Researcher: The target is a BolA family transcriptional regulator from Alphaproteobacteria.

Target sequence: MTRAERLHDILTGGFQPAFLEIIDESALHAGHAGAGSGGETHYRVTLVTPVFGGLSRVERHRRVNAALAGEFAQGLHALALSLKAPGE

Starting binder: MRWRRLVEVKVSDNETVWAERDLDAGLIFIMHETDEEMSVRGPAFATEIPKFKRLFRRIARSYGVDGVEINV

Folding the sequences together gives this model.
């Protein structure tokens, strides 16, 4: 499975999203710090879920970081995150 | 407490870079926040403090901040 497919599975299972978009931006960062010897390092994620209702931005990010800890440990270097509850 | 903030640098009035340790995962995440968005950059293992310091300084420098003192 690609990292994008694993991210999709993890975030779908953990957050029951109303909307989820995952964009691999690794090619935009080739040659930068953290770009490593392969792709699959940099992603933009838009996630809309009722799970985020009542949570601060930091709390939302902490939950996503926790869900993806295994991916970060295995080479995921960066996430640009838009994390919202429905109606935001 | 599961998270511990290790260092914080103010880039501008509305822009901050900080690092926090996730005690359960054994990872240090580097966070960048503006009024409009937040991003996460390459974690370091909590056992690799020199690597974390180099990474944090590099990221802070990319936002125009030099000479960051990191006391961890």
């Amino acid at each position: 499975m690609t990292r994008a497919e694993r991210l999709h599975d993890i975030l779908t299972g953990g957050f029951q999203p109303a909307f989820l978009e995952i964009i691999d931006e690794s090619a935009l960062h080739a040659g930068h710090a953290g770009a490593g010897s392969g792709g699959e390092t940099h992603y933009r994620v838009t996630l809309v879920t009722p799970v985020f209702g009542g949570l601060s931005r930091v709390e939302r990010h902490r939950r996503v970081n926790a869900a993806l800890a295994g991916e970060f440990a295995q080479g995921l270097h960066a996430l640009a995150l838009s994390l919202k509850a429905p109606g935001e | 407490m599961r998270w511990r903030r290790l260092v914080e640098v103010k880039v501008s009035d509305n822009e901050t870079v900080w690092a926090e340790r996730d005690l359960d995962a054994g990872l240090i995440f580097i966070m960048h926040e503006t009024d409009e968005e937040m991003s996460v950059r390459g974690p370091a293992f909590a056992t690799e403090i020199p690597k974390f310091k180099r990474l944090f300084r590099r990221i802070a420098r990319s936002y125009g901040v030099d000479g960051v003192e990191i006391n961890v």

Modeller: Every structure and outcome here is computed, not measured.

Researcher: Does E20R/F45L give the target a stronger partner than the starting binder?

Modeller: No, a much weaker one is predicted. The binder's E20 forms a salt bridge with target R62, and its F45 rests against target A73. The variant cannot be placed reliably. Repulsion between arginines is plausible, but F45L may contribute.

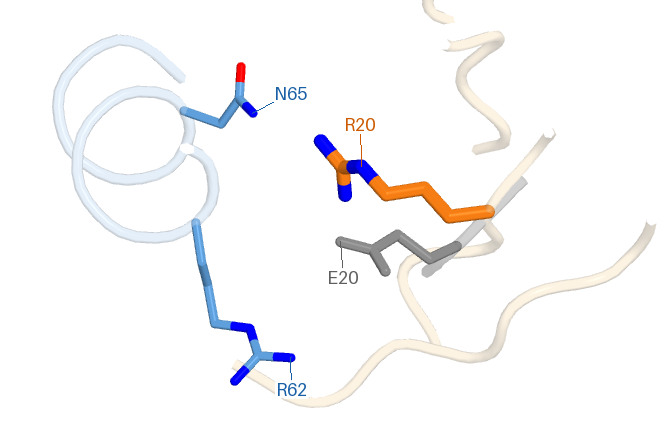
E20R near target R62 and N65, with the old side chain gray, the new one orange and target residues blue. These views use one predicted model apiece and draw its polar contacts as dashes; the discussion ignores those that don't recur across predictions.

Researcher: Is binding preserved with E33N/E37D?

Modeller: No, predicted binding is reduced. Binder position 33 trades packing and a salt bridge with target R57 for a hydrogen bond, while the shorter D37 loses the bridge to target R44. Charge and reach may both matter.

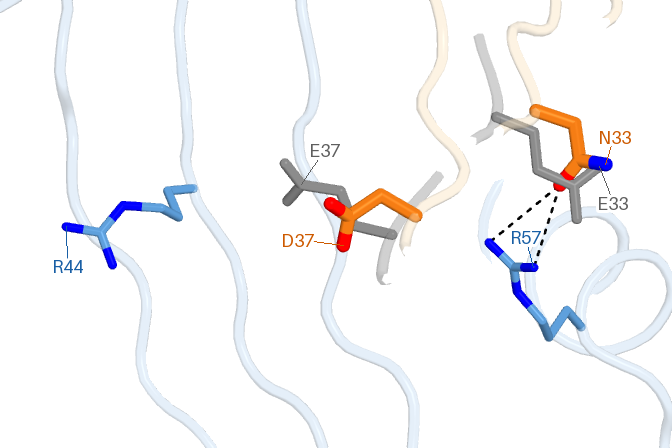
E33N/E37D beside target R44 and R57.

Researcher: Is V40Y/F45W likely to make the binder stickier?

Modeller: No, it is predicted to be less sticky. The binder's Y40 keeps target F72 and L79 and adds A78, but loses the backbone hydrogen bond with L79. Its W45 still meets target A73. The added bulk may disturb strand pairing.

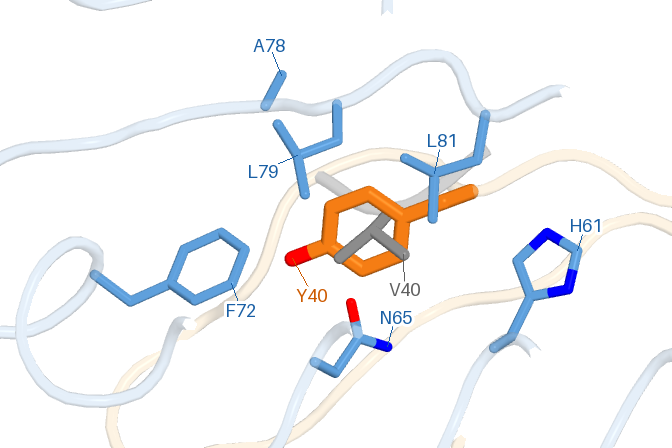
V40Y among target F72, A78 and L79.

Researcher: Does A25L/M38Q make it bind better?

Modeller: No, predicted binding stays about the same, so neither change is kept. In a binder loop, L25 takes over from L27 against target A69. Binder Q38 gives up packing against target V58 and H61 but hydrogen-bonds to R57's backbone. Gains and losses may cancel.

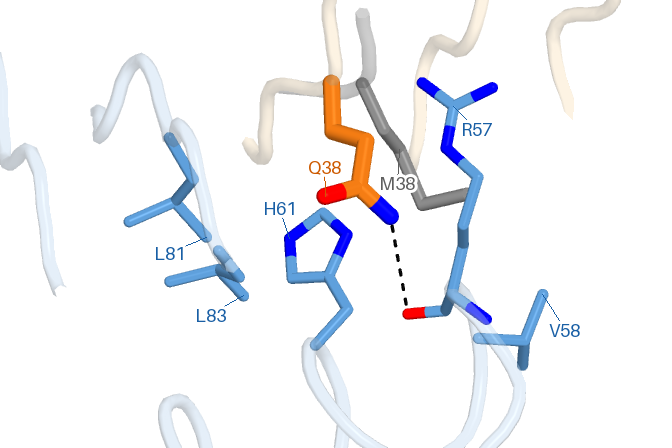
M38Q near target R57, V58 and H61.

Researcher: Does R2Y/F29M damage binding?

Modeller: It does; modelled binding suffers. Binder position 2 has little contact either way. At 29, phenylalanine lies against target N65 and F72, whereas methionine keeps only F72, suggesting that a flat ring covers this patch better.

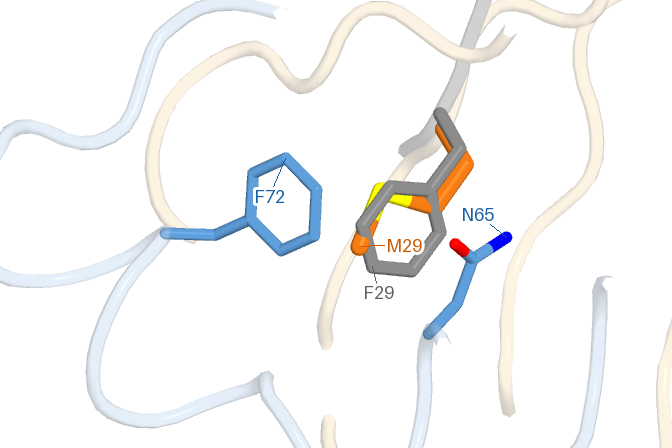
F29M beside target N65 and F72.

Researcher: Does W3F/M38I/S39A bind better or worse than the baseline?

Modeller: Worse; predicted binding drops. Packing partners are retained: binder F3 meets target R62, binder I38 meets target R57, V58 and H61, and binder A39 meets target A80. Position 38 loses its backbone pairing with target L81, though that need not be the cause.

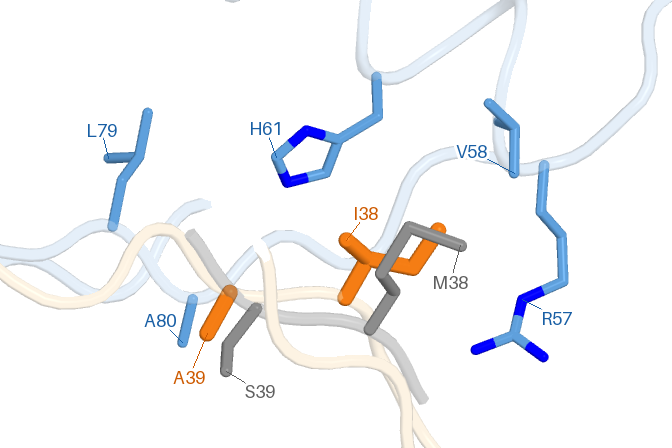
M38I/S39A with target R57, V58, H61 and A80.

Researcher: Would W3F/N14D/F29Y give the target a stronger partner?

Modeller: Yes, a stronger one is predicted, and it becomes the baseline. Binder Y29 keeps the ring contacts with target N65 and F72 and adds a hydrogen bond to N65's backbone. The binder's F3 still meets target R62, its D14 has no lasting contact, and its M1 now lies against target R62 and R63. Tyrosine's hydroxyl is an appealing explanation, but this round doesn't isolate it.

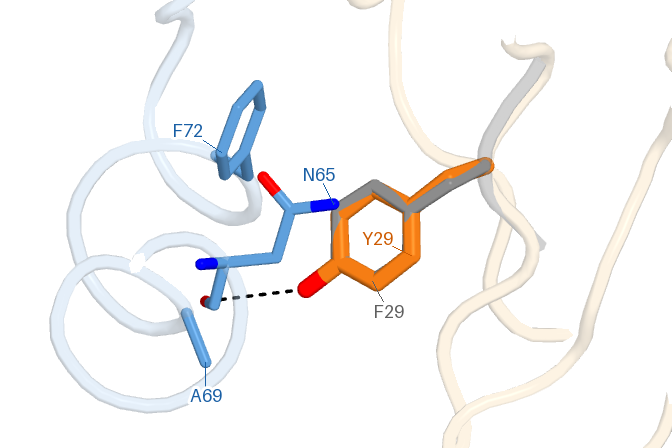
F29Y near target N65, A69 and F72.

Researcher: Does binding survive M1E/D22E/E33R?

Modeller: Predicted binding falls sharply, leaving no dependable bound structure. In the baseline, binder M1 covers target R62, R63 and A66, while binder D22 only grazes A66. E33R puts a positive charge where an acid pairs with target R57, so repulsion may contribute.

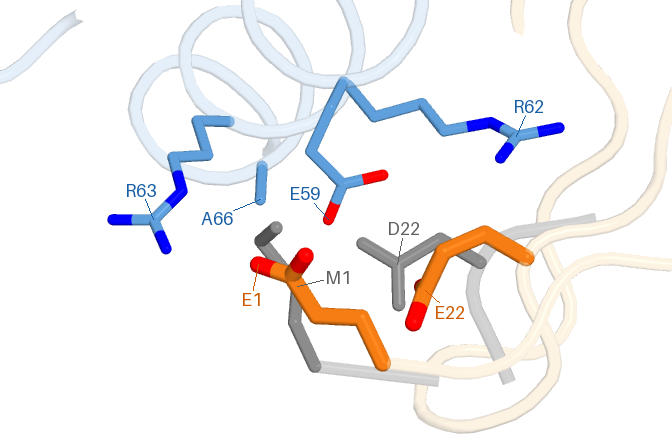
M1E/D22E near target R62, R63 and A66.

Researcher: Is E20S/L27E likely to be stickier?

Modeller: No, far less sticky in the prediction, with no trustworthy placement. The changes remove the acid paired with target R62 and put a charge where leucine covers target A69. Either could be costly.

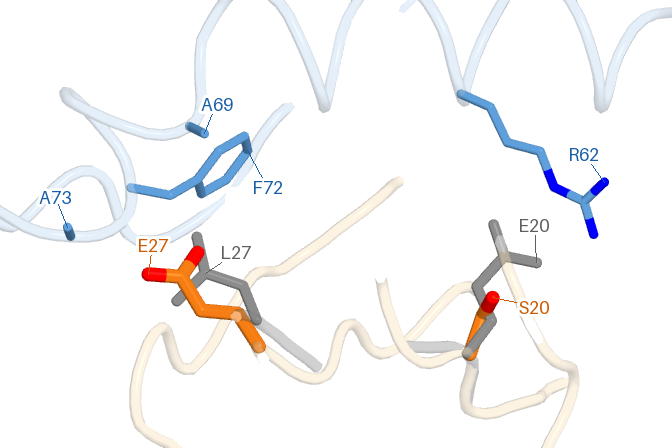
E20S/L27E laid onto the earlier design's pose, near target R62 and A69.

Researcher: Does F3Y/E37L improve binding?

Modeller: No, it is expected to bind worse. Binder Y3 stays against target R62. Binder L37 reaches target L81 and S82 but gives up the R44 salt bridge and R57 hydrogen bond, perhaps a poor exchange.

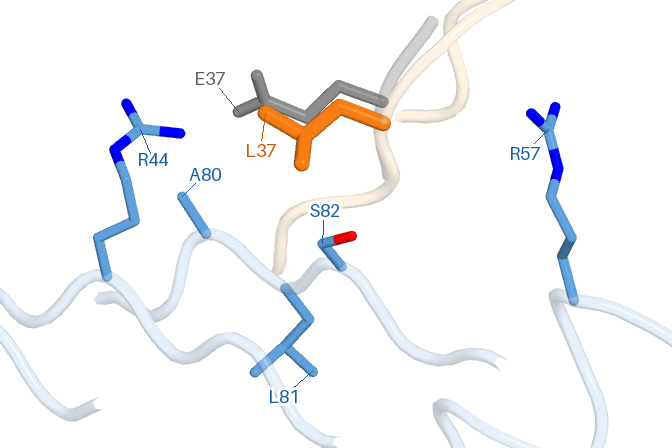
E37L among target R44, R57, L81 and S82.

Researcher: Assess whether F3M/E33L/E37F damages binding.

Modeller: It does; computed binding suffers. The binder's M3 and L33 still touch target R62 and R57 respectively, but its F37 makes only glancing contact. The salt bridges to target R57 and R44 both vanish, and hydrophobic replacements apparently don't compensate.

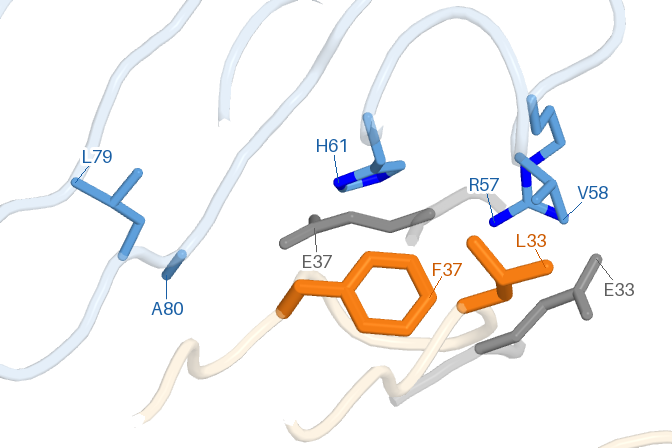
E33L/E37F near target R57 and A80, with the old binder laid onto the new pose.

Researcher: Is Y29F/M38N better or worse than the baseline?

Modeller: Far worse; predicted binding drops steeply. Binder F29 lacks the hydrogen bond to target N65, and the short, polar N38 keeps only its packing against target H61. Binder E33's salt bridge also goes. Reduced coverage of the target helix may be part of the cost.

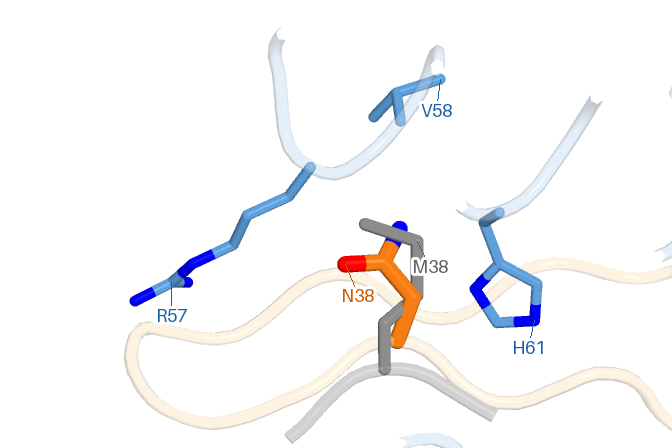
M38N beside target R57, V58 and H61.

Researcher: Does E20M/D35N make a stronger partner?

Modeller: No, the prediction is a far weaker one. Binder M20 touches target R62 but cannot form a salt bridge, while position 35 only brushes target R57 either way. The lost charge at 20 is the likelier cause.

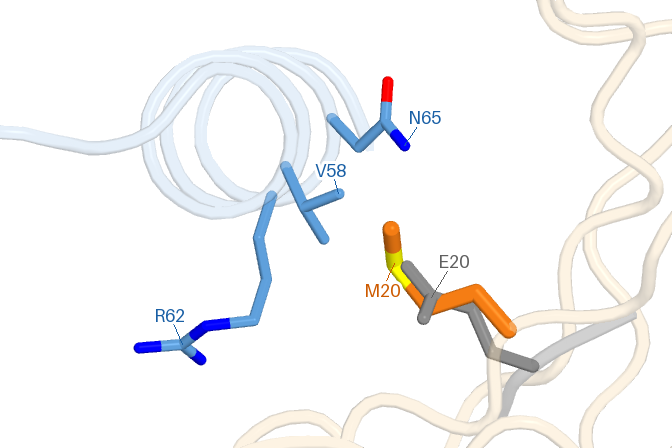
E20M near target V58, R62 and N65.

Researcher: Is binding preserved with M38L/P43V?

Modeller: Preserved and greatly improved in the prediction, making this the baseline. Binder L38 keeps methionine's packing against target R57, V58 and H61, and position 43 shifts from target H77 to F72. Backbone pairings with target L81 and H77 disappear, so neither seems essential. Better hydrophobic fit may explain the gain, but neither change can claim it alone.

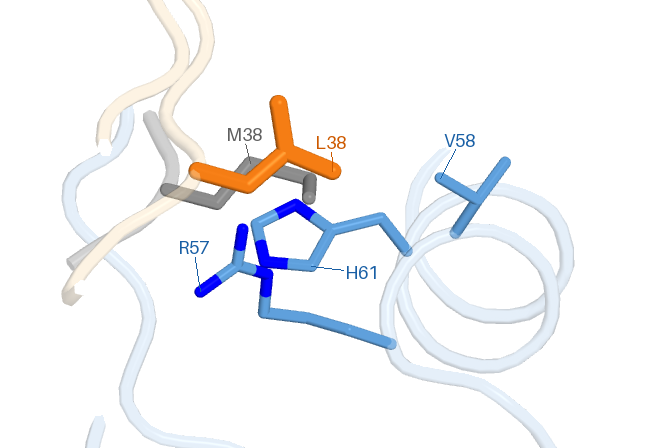
M38L beside target R57, V58 and H61.

Researcher: Should Y29F/R41Y make it stickier?

Modeller: No, it is modelled as less sticky. Binder position 41 only skims target H77 before and after. Binder F29 keeps its packing but loses the hydrogen bond to target N65, again suggesting that the hydroxyl helps.

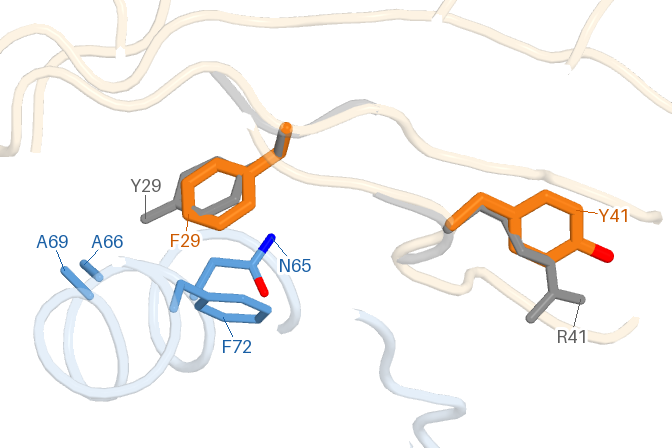
Y29F/R41Y with target N65, A69 and F72.

Researcher: Does E20W/L38F/R41S bind better?

Modeller: No, predicted binding is much worse, and the bound arrangement is uncertain. Tryptophan removes the charge facing target R62, and phenylalanine may crowd target V58 and H61. Their effects can't be separated from that of R41S.

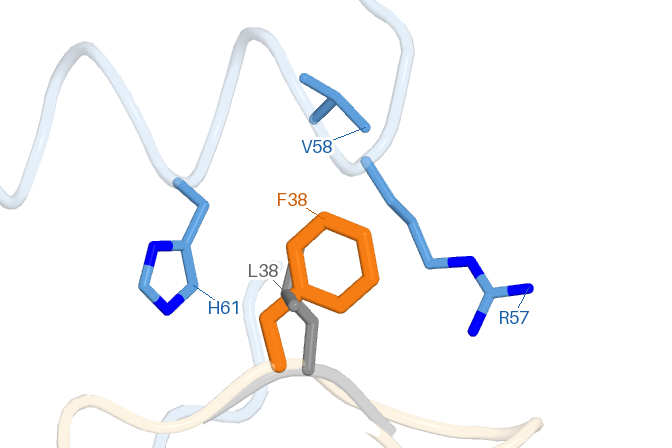
L38F near target R57, V58 and H61.

Researcher: Does E20D/R41K harm binding?

Modeller: It doesn't; predicted binding improves, and both changes join the baseline. Binder D20 keeps the salt bridge to target R62 without glutamate's packing, and binder K41 remains marginal at target H77. Both charges are conserved, and the contacts don't explain the gain.

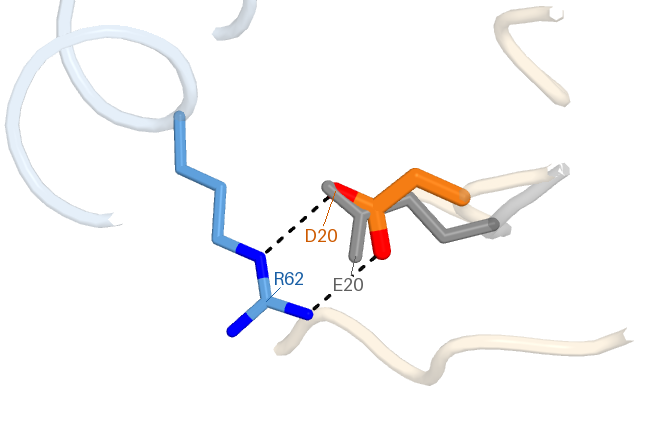
E20D beside target R62.

Researcher: Does T16V/A60L bind better or worse?

Modeller: Neither; predicted binding is about the same, and the baseline stands. Binder strand position 16 and helix position 60 make no persistent target contact before or after.

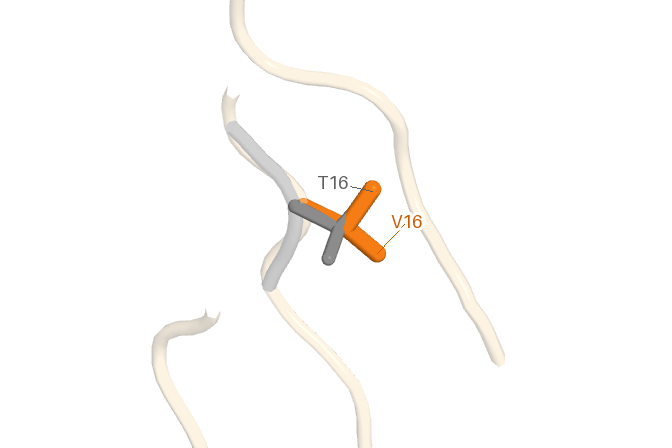
T16V, with no target residue close enough to draw.

Researcher: Which design is best overall?

Modeller: The one carrying W3F/N14D/E20D/F29Y/M38L/R41K/P43V. It is predicted to bind far better than the start, with a confidently modelled interface.

Final sequence: MRFRRLVEVKVSDDETVWADRDLDAGLIYIMHETDEELSVKGVAFATEIPKFKRLFRRIARSYGVDGVEINV

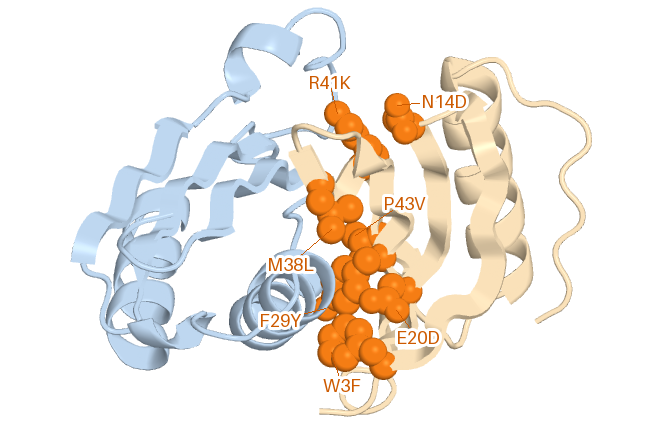
The final complex, with the target pale blue, the binder pale orange and side chains that differ from the start as orange spheres.

Researcher: What does this target want from a binder?

Modeller: The predictions favor acids facing its arginines: aspartate or glutamate at binder position 20 for target R62, and glutamate at 37 for target R44. Keeping binder E33 is also favored, although its bridge to target R57 is absent from the final model.

They also favor well-fitted packing: leucine at 38 against target V58 and H61, valines at 40 and 43 against target F72, and tyrosine at 29, whose hydroxyl can reach target N65's backbone. Binder V40 also pairs backbones with target L79.

They disfavor neutralizing or reversing those acids, placing large rings at 38 or 40, and putting asparagine at 38 or a charge at 27. Because the changes come in groups, each single-position preference remains an inference.